Scientist: The surface this antibody covers is mostly loops: a strongly acidic patch, with a few cysteines, an arginine, an asparagine and some greasy side chains among the aspartates and glutamates. It belongs to a 3'-5' exonuclease from Bacillales, perhaps just one domain of it. Residue numbers simply count along each chain as shown.

Target sequence: MELYNGKVVCPRCDGNGLIGKHKVEDLKIIIYICDECDASWLDEDVSLDRFQDLTTFLETRGIKYKDAQIVDLGYGWFKT

Starting antibody, heavy and light variable domains: VH: QVQLVQSGAEVKKPGASVKVSCKASGYTDDRLIINWVRQAPGQGLEWMGLIRGDVGMINYAQKLQGRVTMTTDTSTSTAYMELRSLRSDDTAVYYCARFDRRTMTYYWGQGTLVTVSS VL: DIQMTQSPSSLSASVGDRVTITCKASQNISIQLGWYQQKPGKAPKRLIYSASTLLSGVPSRFSGSGSGTEFTLTISNLQPEDFATYYCQQYYRLPKTFGQGTKLEIK

Predicted structure:
Amino acid sequence: MELYNGKVVCPRCDGNGLIGKHKVEDLKIIIYICDECDASWLDEDVSLDRFQDLTTFLETRGIKYKDAQIVDLGYGWFKT
Amino acid sequence: QVQLVQSGAEVKKPGASVKVSCKASGYTDDRLIINWVRQAPGQGLEWMGLIRGDVGMINYAQKLQGRVTMTTDTSTSTAYMELRSLRSDDTAVYYCARFDRRTMTYYWGQGTLVTVSS
Amino acid sequence: DIQMTQSPSSLSASVGDRVTITCKASQNISIQLGWYQQKPGKAPKRLIYSASTLLSGVPSRFSGSGSGTEFTLTISNLQPEDFATYYCQQYYRLPKTFGQGTKLEIK
């Protein structure tokens, strides 16, 4: 896991993206989403073998991407 | 489609500075994330650094730390790379590149030749 | 910084040949490696990401493999348009680093 000034760098998109913590209001769950490529994780273990595409994640749970109520909780979620 | 247009070729003397611009067009979000890569004549590619203008994230190659400054101007969708204290081995074509998440590849600028000679 | 070493530095081959280019990382980079093709006077073109995943539009005669510290690019049934210089690049850790390149020339 690579950090930039306490923010988590996305492993999928060549170091271009940062992973933000989010809440999906409809599901009342926490999801970690890359702001560049939309790779998504259900926990703080943001390894390449554990991500899902955000749209696929939502649709599998009955939520169309366009209808999702997703709250941005920021980039400072990772604590040592 | 995103298009990156760089400033024109420059000839500099050792000890001078150069500032190369990279203007993005066709860009539909406000995240200006630009990688800089250079290539000396007949040589390989060298990654110089990355800047994200939206959050002030900047990462430089260790070799260039202290001599390079990367900046952005979001009002004009333009990224800049300034290299100071130039020496002859800085002669290279300088490229800017923008990652495209849809295709997992890069849009590249046309390259800017910087020649450093006495 | 993570150093990337390619071999060979150059090679000659004929149309129809199979060639293999190797890239070795100075430390474990998982599968976070890309392969690029560059023709004279042009910007590089990405062929492969995540060690083995071909980009859309890249011919299936290109393949990549490896994980950890050793990676290969294989080109089967070489075509005239494949004669170019090839680079690996790690993006496991910033700063990103390229290999020194492998020039593939027509025999």

Colleague: Everything here is computed, not measured: the structures are models, and each effect comes from how a structure prediction model scores the interface. Whether any of these antibodies really binds is unknown.

Scientist: Heavy-chain Met104 packs against target Arg12. Suppose someone swaps in heavy-chain Met104 to Phe. Would that be a predicted upgrade for binding?

Colleague: Yes, a plain predicted upgrade, so Phe104 is carried forward. It still packs on Arg12, while heavy-chain Phe99 now also reaches target Glu36. A larger, aromatic side chain probably covers Arg12 better.

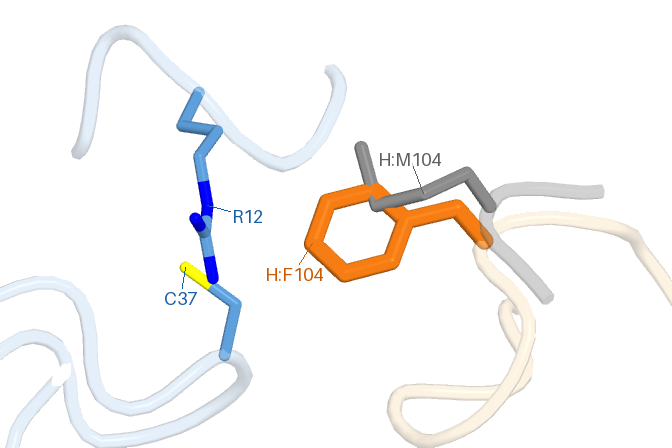
Close-up of heavy-chain Met104 to Phe, with the old side chain in gray, the new one in orange, and target Arg12 and Cys37 in blue. The close-ups each come from a single predicted structure, whose polar contacts are dashed; the description keeps to bonds found in a majority of the models.

Scientist: The next variant pairs two mutations, heavy-chain Asn59 to Phe and heavy-chain Arg98 to His. Asn59 has no steady contact; Arg98 forms a salt bridge with target Glu36. Could the pair cost the binder some of its predicted grip?

Colleague: Yes, the grip is predicted to loosen, and the running best stays put. Phe59 only grazes target Glu2, and His98 holds nothing steadily. Heavy-chain Arg101 also loses its hydrogen bond to the backbone of Glu36. Histidine is a weaker positive charge than arginine, which may matter beside a glutamate, but the two mutations can't be separated.

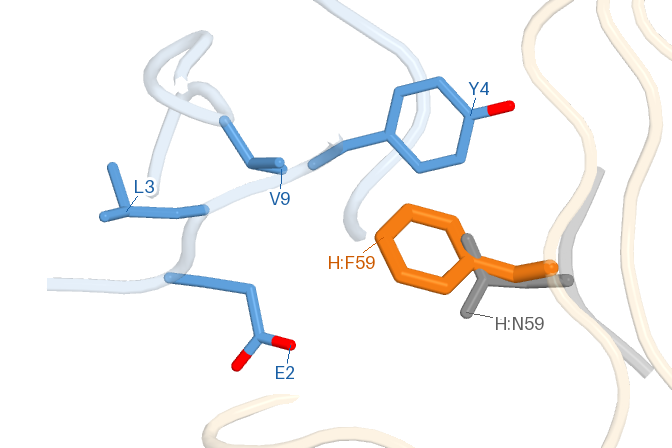
Close-up of heavy-chain Asn59 to Phe, with target Glu2, Leu3, Tyr4 and Val9.

Scientist: Heavy-chain Arg101 packs on target Glu36, hydrogen-bonds to its backbone and forms a salt bridge with target Asp38. Does heavy-chain Arg101 to Lys make the predicted association less stable?

Colleague: No, predicted stability is about the same, so Arg101 is kept. Lys101 still packs on Glu36 but loses the other two contacts. Keeping a positive charge in this acidic patch may be enough to compensate.

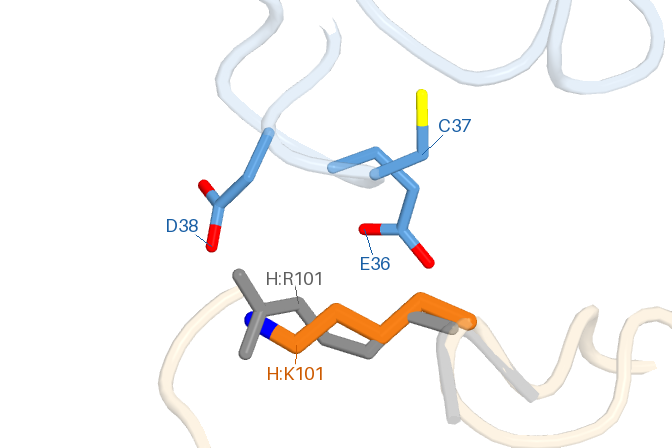
Close-up of heavy-chain Arg101 to Lys, with target Glu36, Cys37 and Asp38.

Scientist: Now heavy-chain Leu50 to Lys together with heavy-chain Met57 to Tyr. Leu50 packs on target Asn16, and Met57 on target Tyr4 and Leu18. Does this disrupt the predicted association?

Colleague: Yes, it is predicted to be severely disrupted, and neither mutation is kept. The model finds no placement it trusts, so there are no new contacts to read. A charged lysine in place of a greasy leucine is a plausible culprit, though Tyr57 could share the blame.

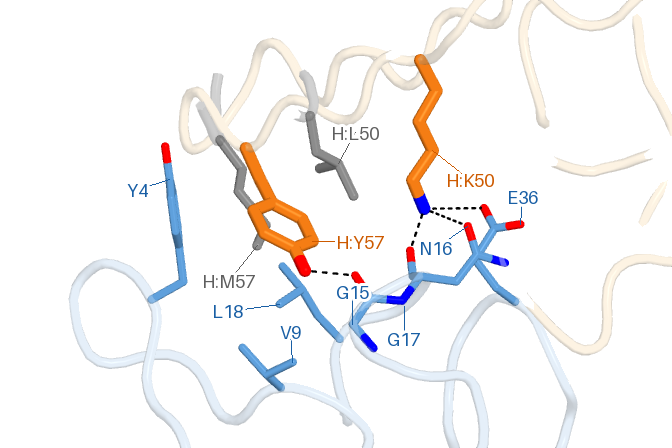
Close-up of heavy-chain Met57 to Tyr and Leu50 to Lys, with target residues including Tyr4, Asn16, Leu18 and Glu36.

Scientist: Heavy-chain Ile58 uses its backbone to hydrogen-bond with target Tyr4. Does heavy-chain Ile58 to Val damage predicted binding?

Colleague: It does; predicted binding suffers heavily, and Ile58 remains. No reliable pose comes back. Valine is only slightly smaller and just as greasy, and it could in principle make the same backbone bond, so the contacts don't explain so large a drop.

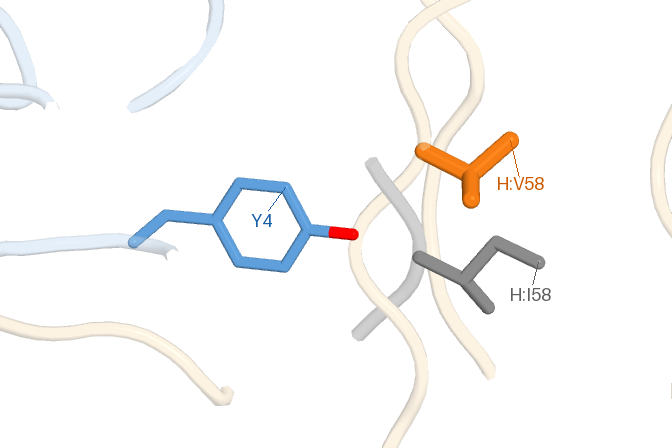
Close-up of heavy-chain Ile58 to Val, with target Tyr4.

Scientist: Heavy-chain Arg52 hydrogen-bonds to the backbone of target Asn16, packs on Leu18 and forms a salt bridge with Asp35. Light-chain Leu94 packs on target Glu2 and bonds to it through its own backbone. Suppose someone swaps in heavy-chain Arg52 to Lys and light-chain Leu94 to Val. A predicted upgrade?

Colleague: No, a large predicted downgrade, and both original residues stay. The model can't settle on a pose. Lysine keeps the charge but not arginine's broad head group, which may be needed for several contacts at once. The valine could equally be involved.

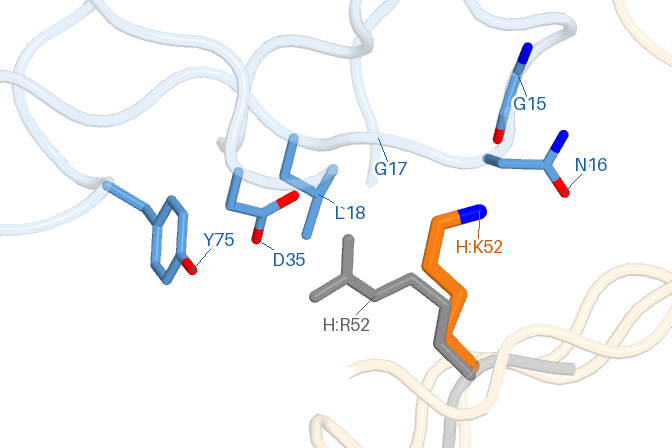
Close-up of heavy-chain Arg52 to Lys, laid onto the earlier design's pose, with target residues including Asn16, Leu18 and Asp35.

Scientist: Heavy-chain Arg31 packs on target Asp35 and hydrogen-bonds to its backbone, while heavy-chain Ile33 packs on target Asn16. Could heavy-chain Arg31 to Gln with heavy-chain Ile33 to Val cost some predicted grip?

Colleague: Yes, the grip is predicted to loosen, so neither is adopted. Gln31 keeps the hydrogen bond but not the packing, and Val33 still touches Asn16. Heavy-chain Leu50 and Arg52 lose their packing on Asn16 and Leu18. Losing a positive charge beside Asp35 is a likely part of it, though the valine isn't ruled out.

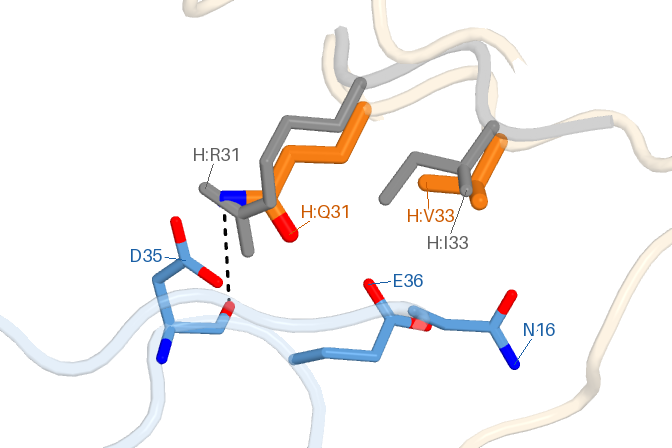
Close-up of heavy-chain Arg31 to Gln and Ile33 to Val, with target Asn16, Asp35 and Glu36.

Scientist: Heavy-chain Phe99 packs on target Cys13, Asp14, Asn16 and Glu36. Does heavy-chain Phe99 to Trp make the predicted association less stable?

Colleague: Yes, it is predicted to be less stable, and Phe99 stays. Trp99 touches the same four residues, but its neighbors suffer: heavy-chain Arg98 loses its salt bridge with Glu36, and Leu50 its packing on Asn16. Tryptophan's extra bulk may be more than this spot accommodates.

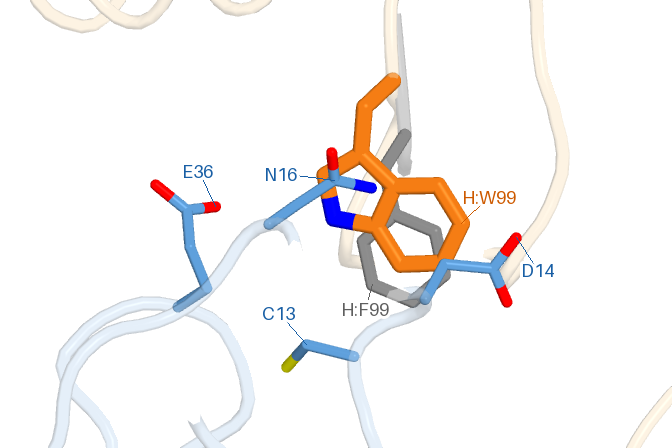
Close-up of heavy-chain Phe99 to Trp, with target Cys13, Asp14, Asn16 and Glu36.

Scientist: On the light chain, Tyr91 packs on target Asp14 and Tyr92 just brushes target Glu2. Do light-chain Tyr91 to Asp and light-chain Tyr92 to Trp disrupt the predicted association?

Colleague: Yes, the model predicts disruption, and the running best is unchanged. Asp91 still packs on Asp14, but now sets one negative charge against another, a likely penalty. Trp92 touches Glu2 as lightly as before, though its share can't be isolated.

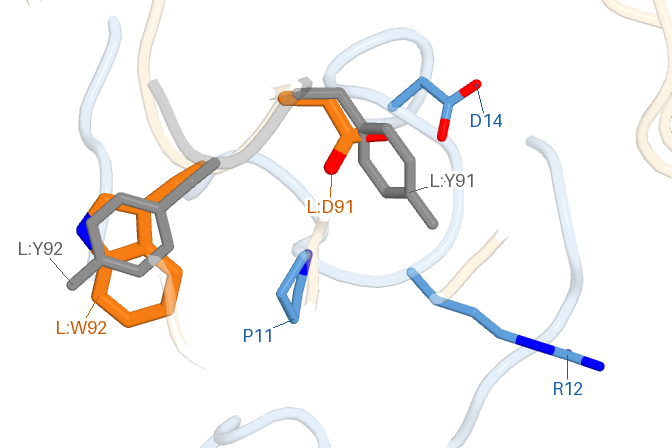
Close-up of light-chain Tyr91 to Asp and Tyr92 to Trp, with target Pro11, Arg12 and Asp14.

Scientist: Back to heavy-chain Phe99 and its four contacts, this time as heavy-chain Phe99 to Thr, combined with light-chain Leu94 to Val, where Leu94 holds Glu2. Does the pair damage predicted binding?

Colleague: It does, badly, by the model's estimate, and both mutations are dropped. No trustworthy pose emerges. Threonine is too small to replace the phenylalanine ring's coverage, which may be the reason, but light-chain Val94 is again present and could contribute.

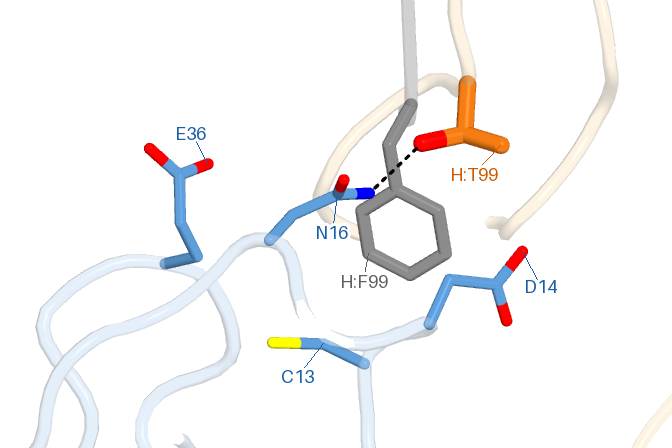
Close-up of heavy-chain Phe99 to Thr, with target Cys13, Asp14, Asn16 and Glu36.

Scientist: Heavy-chain Leu50, which packs on target Asn16, is now mutated alone: heavy-chain Leu50 to His. Would that be a predicted upgrade?

Colleague: No, a large predicted downgrade, so Leu50 holds its place. The interface can't be modelled with confidence. With no second mutation to share the blame, this points to position 50 itself; a polar ring probably suits it poorly where a greasy chain fits.

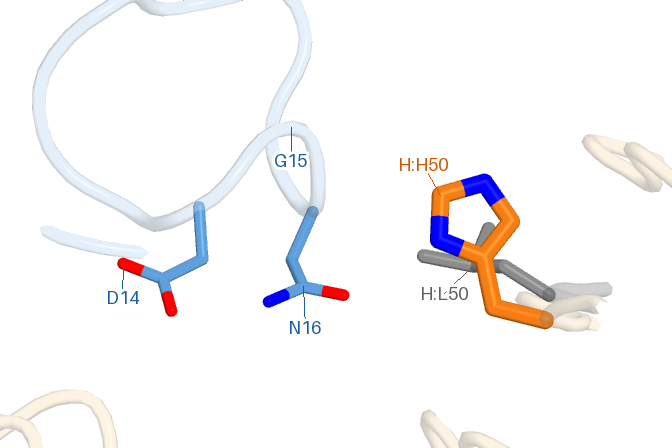
Close-up of heavy-chain Leu50 to His, with target Asp14, Gly15 and Asn16.

Scientist: Heavy-chain Arg52 again, with its contacts to Asn16, Leu18 and Asp35, now as heavy-chain Arg52 to Phe. With it comes light-chain Lys96 to Arg, where Lys96 packs on target Asp14 and hydrogen-bonds to its backbone. Could this cost predicted grip?

Colleague: Yes, a great deal of predicted grip, and neither is carried forward. Once more no pose is reliable. Phenylalanine can't form arginine's salt bridge with Asp35, a probable cause. Arg96 keeps its charge, but its effect isn't isolated.

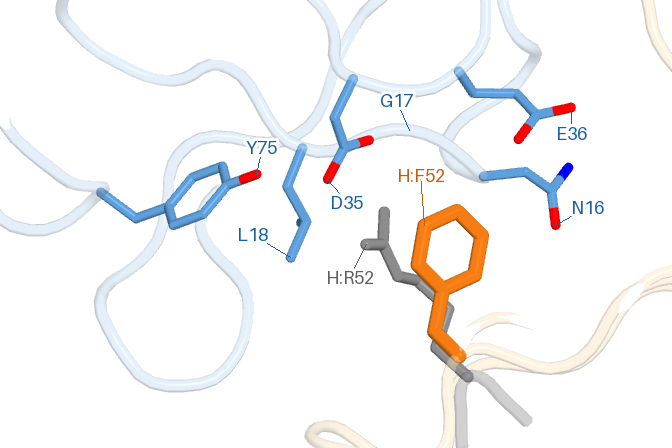
Close-up of heavy-chain Arg52 to Phe, with target residues including Asn16, Leu18, Asp35 and Glu36.

Scientist: Light-chain Ile31 packs on target Leu48, and light-chain Arg93 only skims target Met1 and Glu2. Do light-chain Ile31 to Met and light-chain Arg93 to Leu make the predicted association less stable?

Colleague: Yes, somewhat less stable by prediction, so both are left out. Leu93 gains packing on Glu2, yet Met31 loses its steady contact with Leu48. That lost greasy contact may outweigh the gain, though the pair can't be untangled.

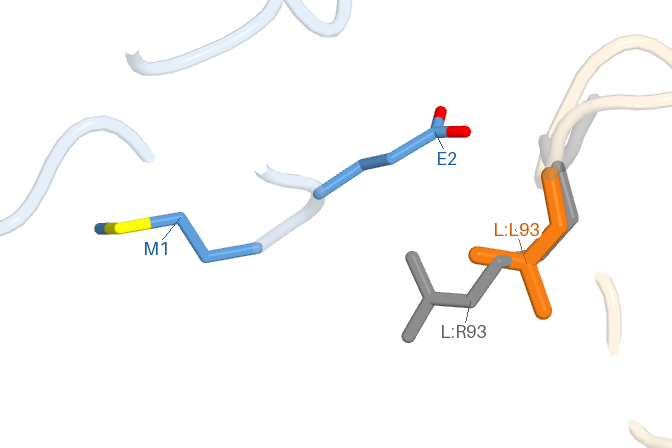
Close-up of light-chain Arg93 to Leu, with target Met1 and Glu2.

Scientist: Heavy-chain Arg31, which holds Asp35, becomes lysine, and light-chain Tyr91, which packs on Asp14, becomes serine. Do heavy-chain Arg31 to Lys and light-chain Tyr91 to Ser disrupt the predicted association?

Colleague: No, the association is predicted to be promoted, and both mutations join the running best. Lys31 keeps the contacts with Asp35 and adds a salt bridge with Glu36. Ser91 still packs on Asp14 and now hydrogen-bonds to it. Both changes suit an acidic surface, but which one helps more is unknown.

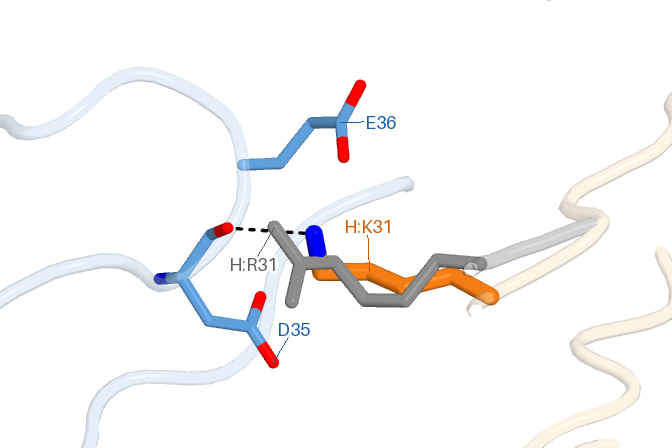
Close-up of heavy-chain Arg31 to Lys, with target Asp35 and Glu36.

Scientist: Light-chain Arg93 just brushes Glu2, and light-chain Pro95 has no steady contact. Does combining light-chain Arg93 to Asp with light-chain Pro95 to Asn damage predicted binding?

Colleague: It doesn't; predicted binding improves, and both are carried forward. Asp93 touches Glu2 as faintly as before and Asn95 still touches nothing steadily, while light-chain Leu94 gains packing on target Val9. An aspartate near a glutamate isn't an obvious gain, so the contacts leave this largely unexplained.

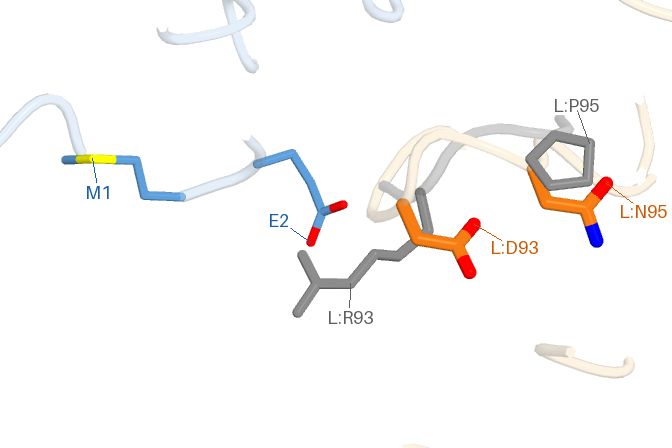
Close-up of light-chain Arg93 to Asp and Pro95 to Asn, with target Met1 and Glu2.

Scientist: Heavy-chain Asn59 lightly touches target Tyr4, and heavy-chain Phe104 packs on Arg12 and Cys37. Suppose someone swaps in heavy-chain Asn59 to Glu and heavy-chain Phe104 to Val. A predicted upgrade?

Colleague: No, a predicted downgrade, and the running best stands. Val104 keeps Arg12 but loses Cys37, and Glu59 has no steady contact. Valine's smaller size probably leaves less cover here, though Glu59 may contribute.

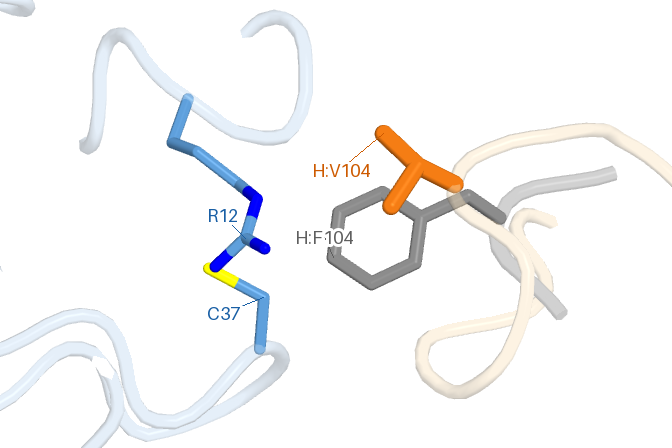
Close-up of heavy-chain Phe104 to Val, with target Arg12 and Cys37.

Scientist: So which design comes out on top?

Colleague: The one carrying heavy-chain Lys31 and Phe104 and light-chain Ser91, Asp93 and Asn95. It is predicted to be far better than the start.

Best predicted design, heavy and light variable domains: VH: QVQLVQSGAEVKKPGASVKVSCKASGYTDDKLIINWVRQAPGQGLEWMGLIRGDVGMINYAQKLQGRVTMTTDTSTSTAYMELRSLRSDDTAVYYCARFDRRTFTYYWGQGTLVTVSS VL: DIQMTQSPSSLSASVGDRVTITCKASQNISIQLGWYQQKPGKAPKRLIYSASTLLSGVPSRFSGSGSGTEFTLTISNLQPEDFATYYCQQSYDLNKTFGQGTKLEIK

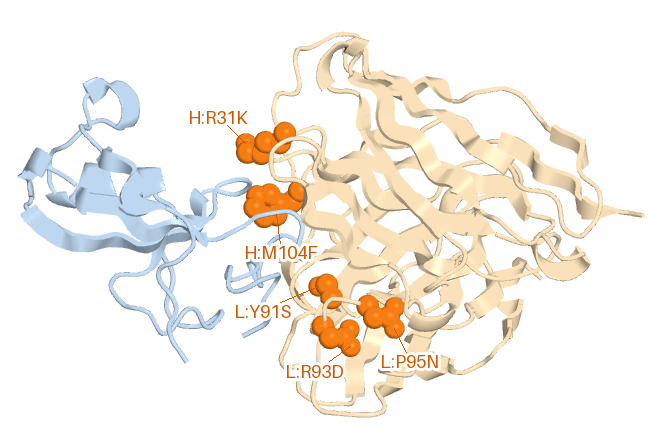
The whole final complex, target in pale blue and binder in pale orange, with the side chains that differ from the start as orange spheres.

Scientist: What does this target want from a binder?

Colleague: The predictions favor positive charge over the acidic patch. On the heavy chain, that means lysine at 31, arginine at 52 and 98, and arginine or lysine at 101. Only position 101 was tested alone; the others changed alongside partners.

Between those charges, they favor well-fitted greasy side chains: leucine at heavy-chain 50, isoleucine at 58, phenylalanine at 99 and a large aromatic at 104. Polar replacements at 50 fare very badly, and at 58 and 99 even a close relative loses ground.

On the light chain, a small, uncharged polar residue at 91 looks better beside Asp14 than an aspartate. Leu94 seems worth keeping, since both variants with valine there collapse, though each carried another mutation. Position 93 is less clear: aspartate appears in a better pair, leucine in a worse one, and contacts don't settle why.

What to avoid, then, is negative charge against Asp14, loss of positive charge near Asp35 and Glu36, and polar or badly sized side chains in the greasy spots.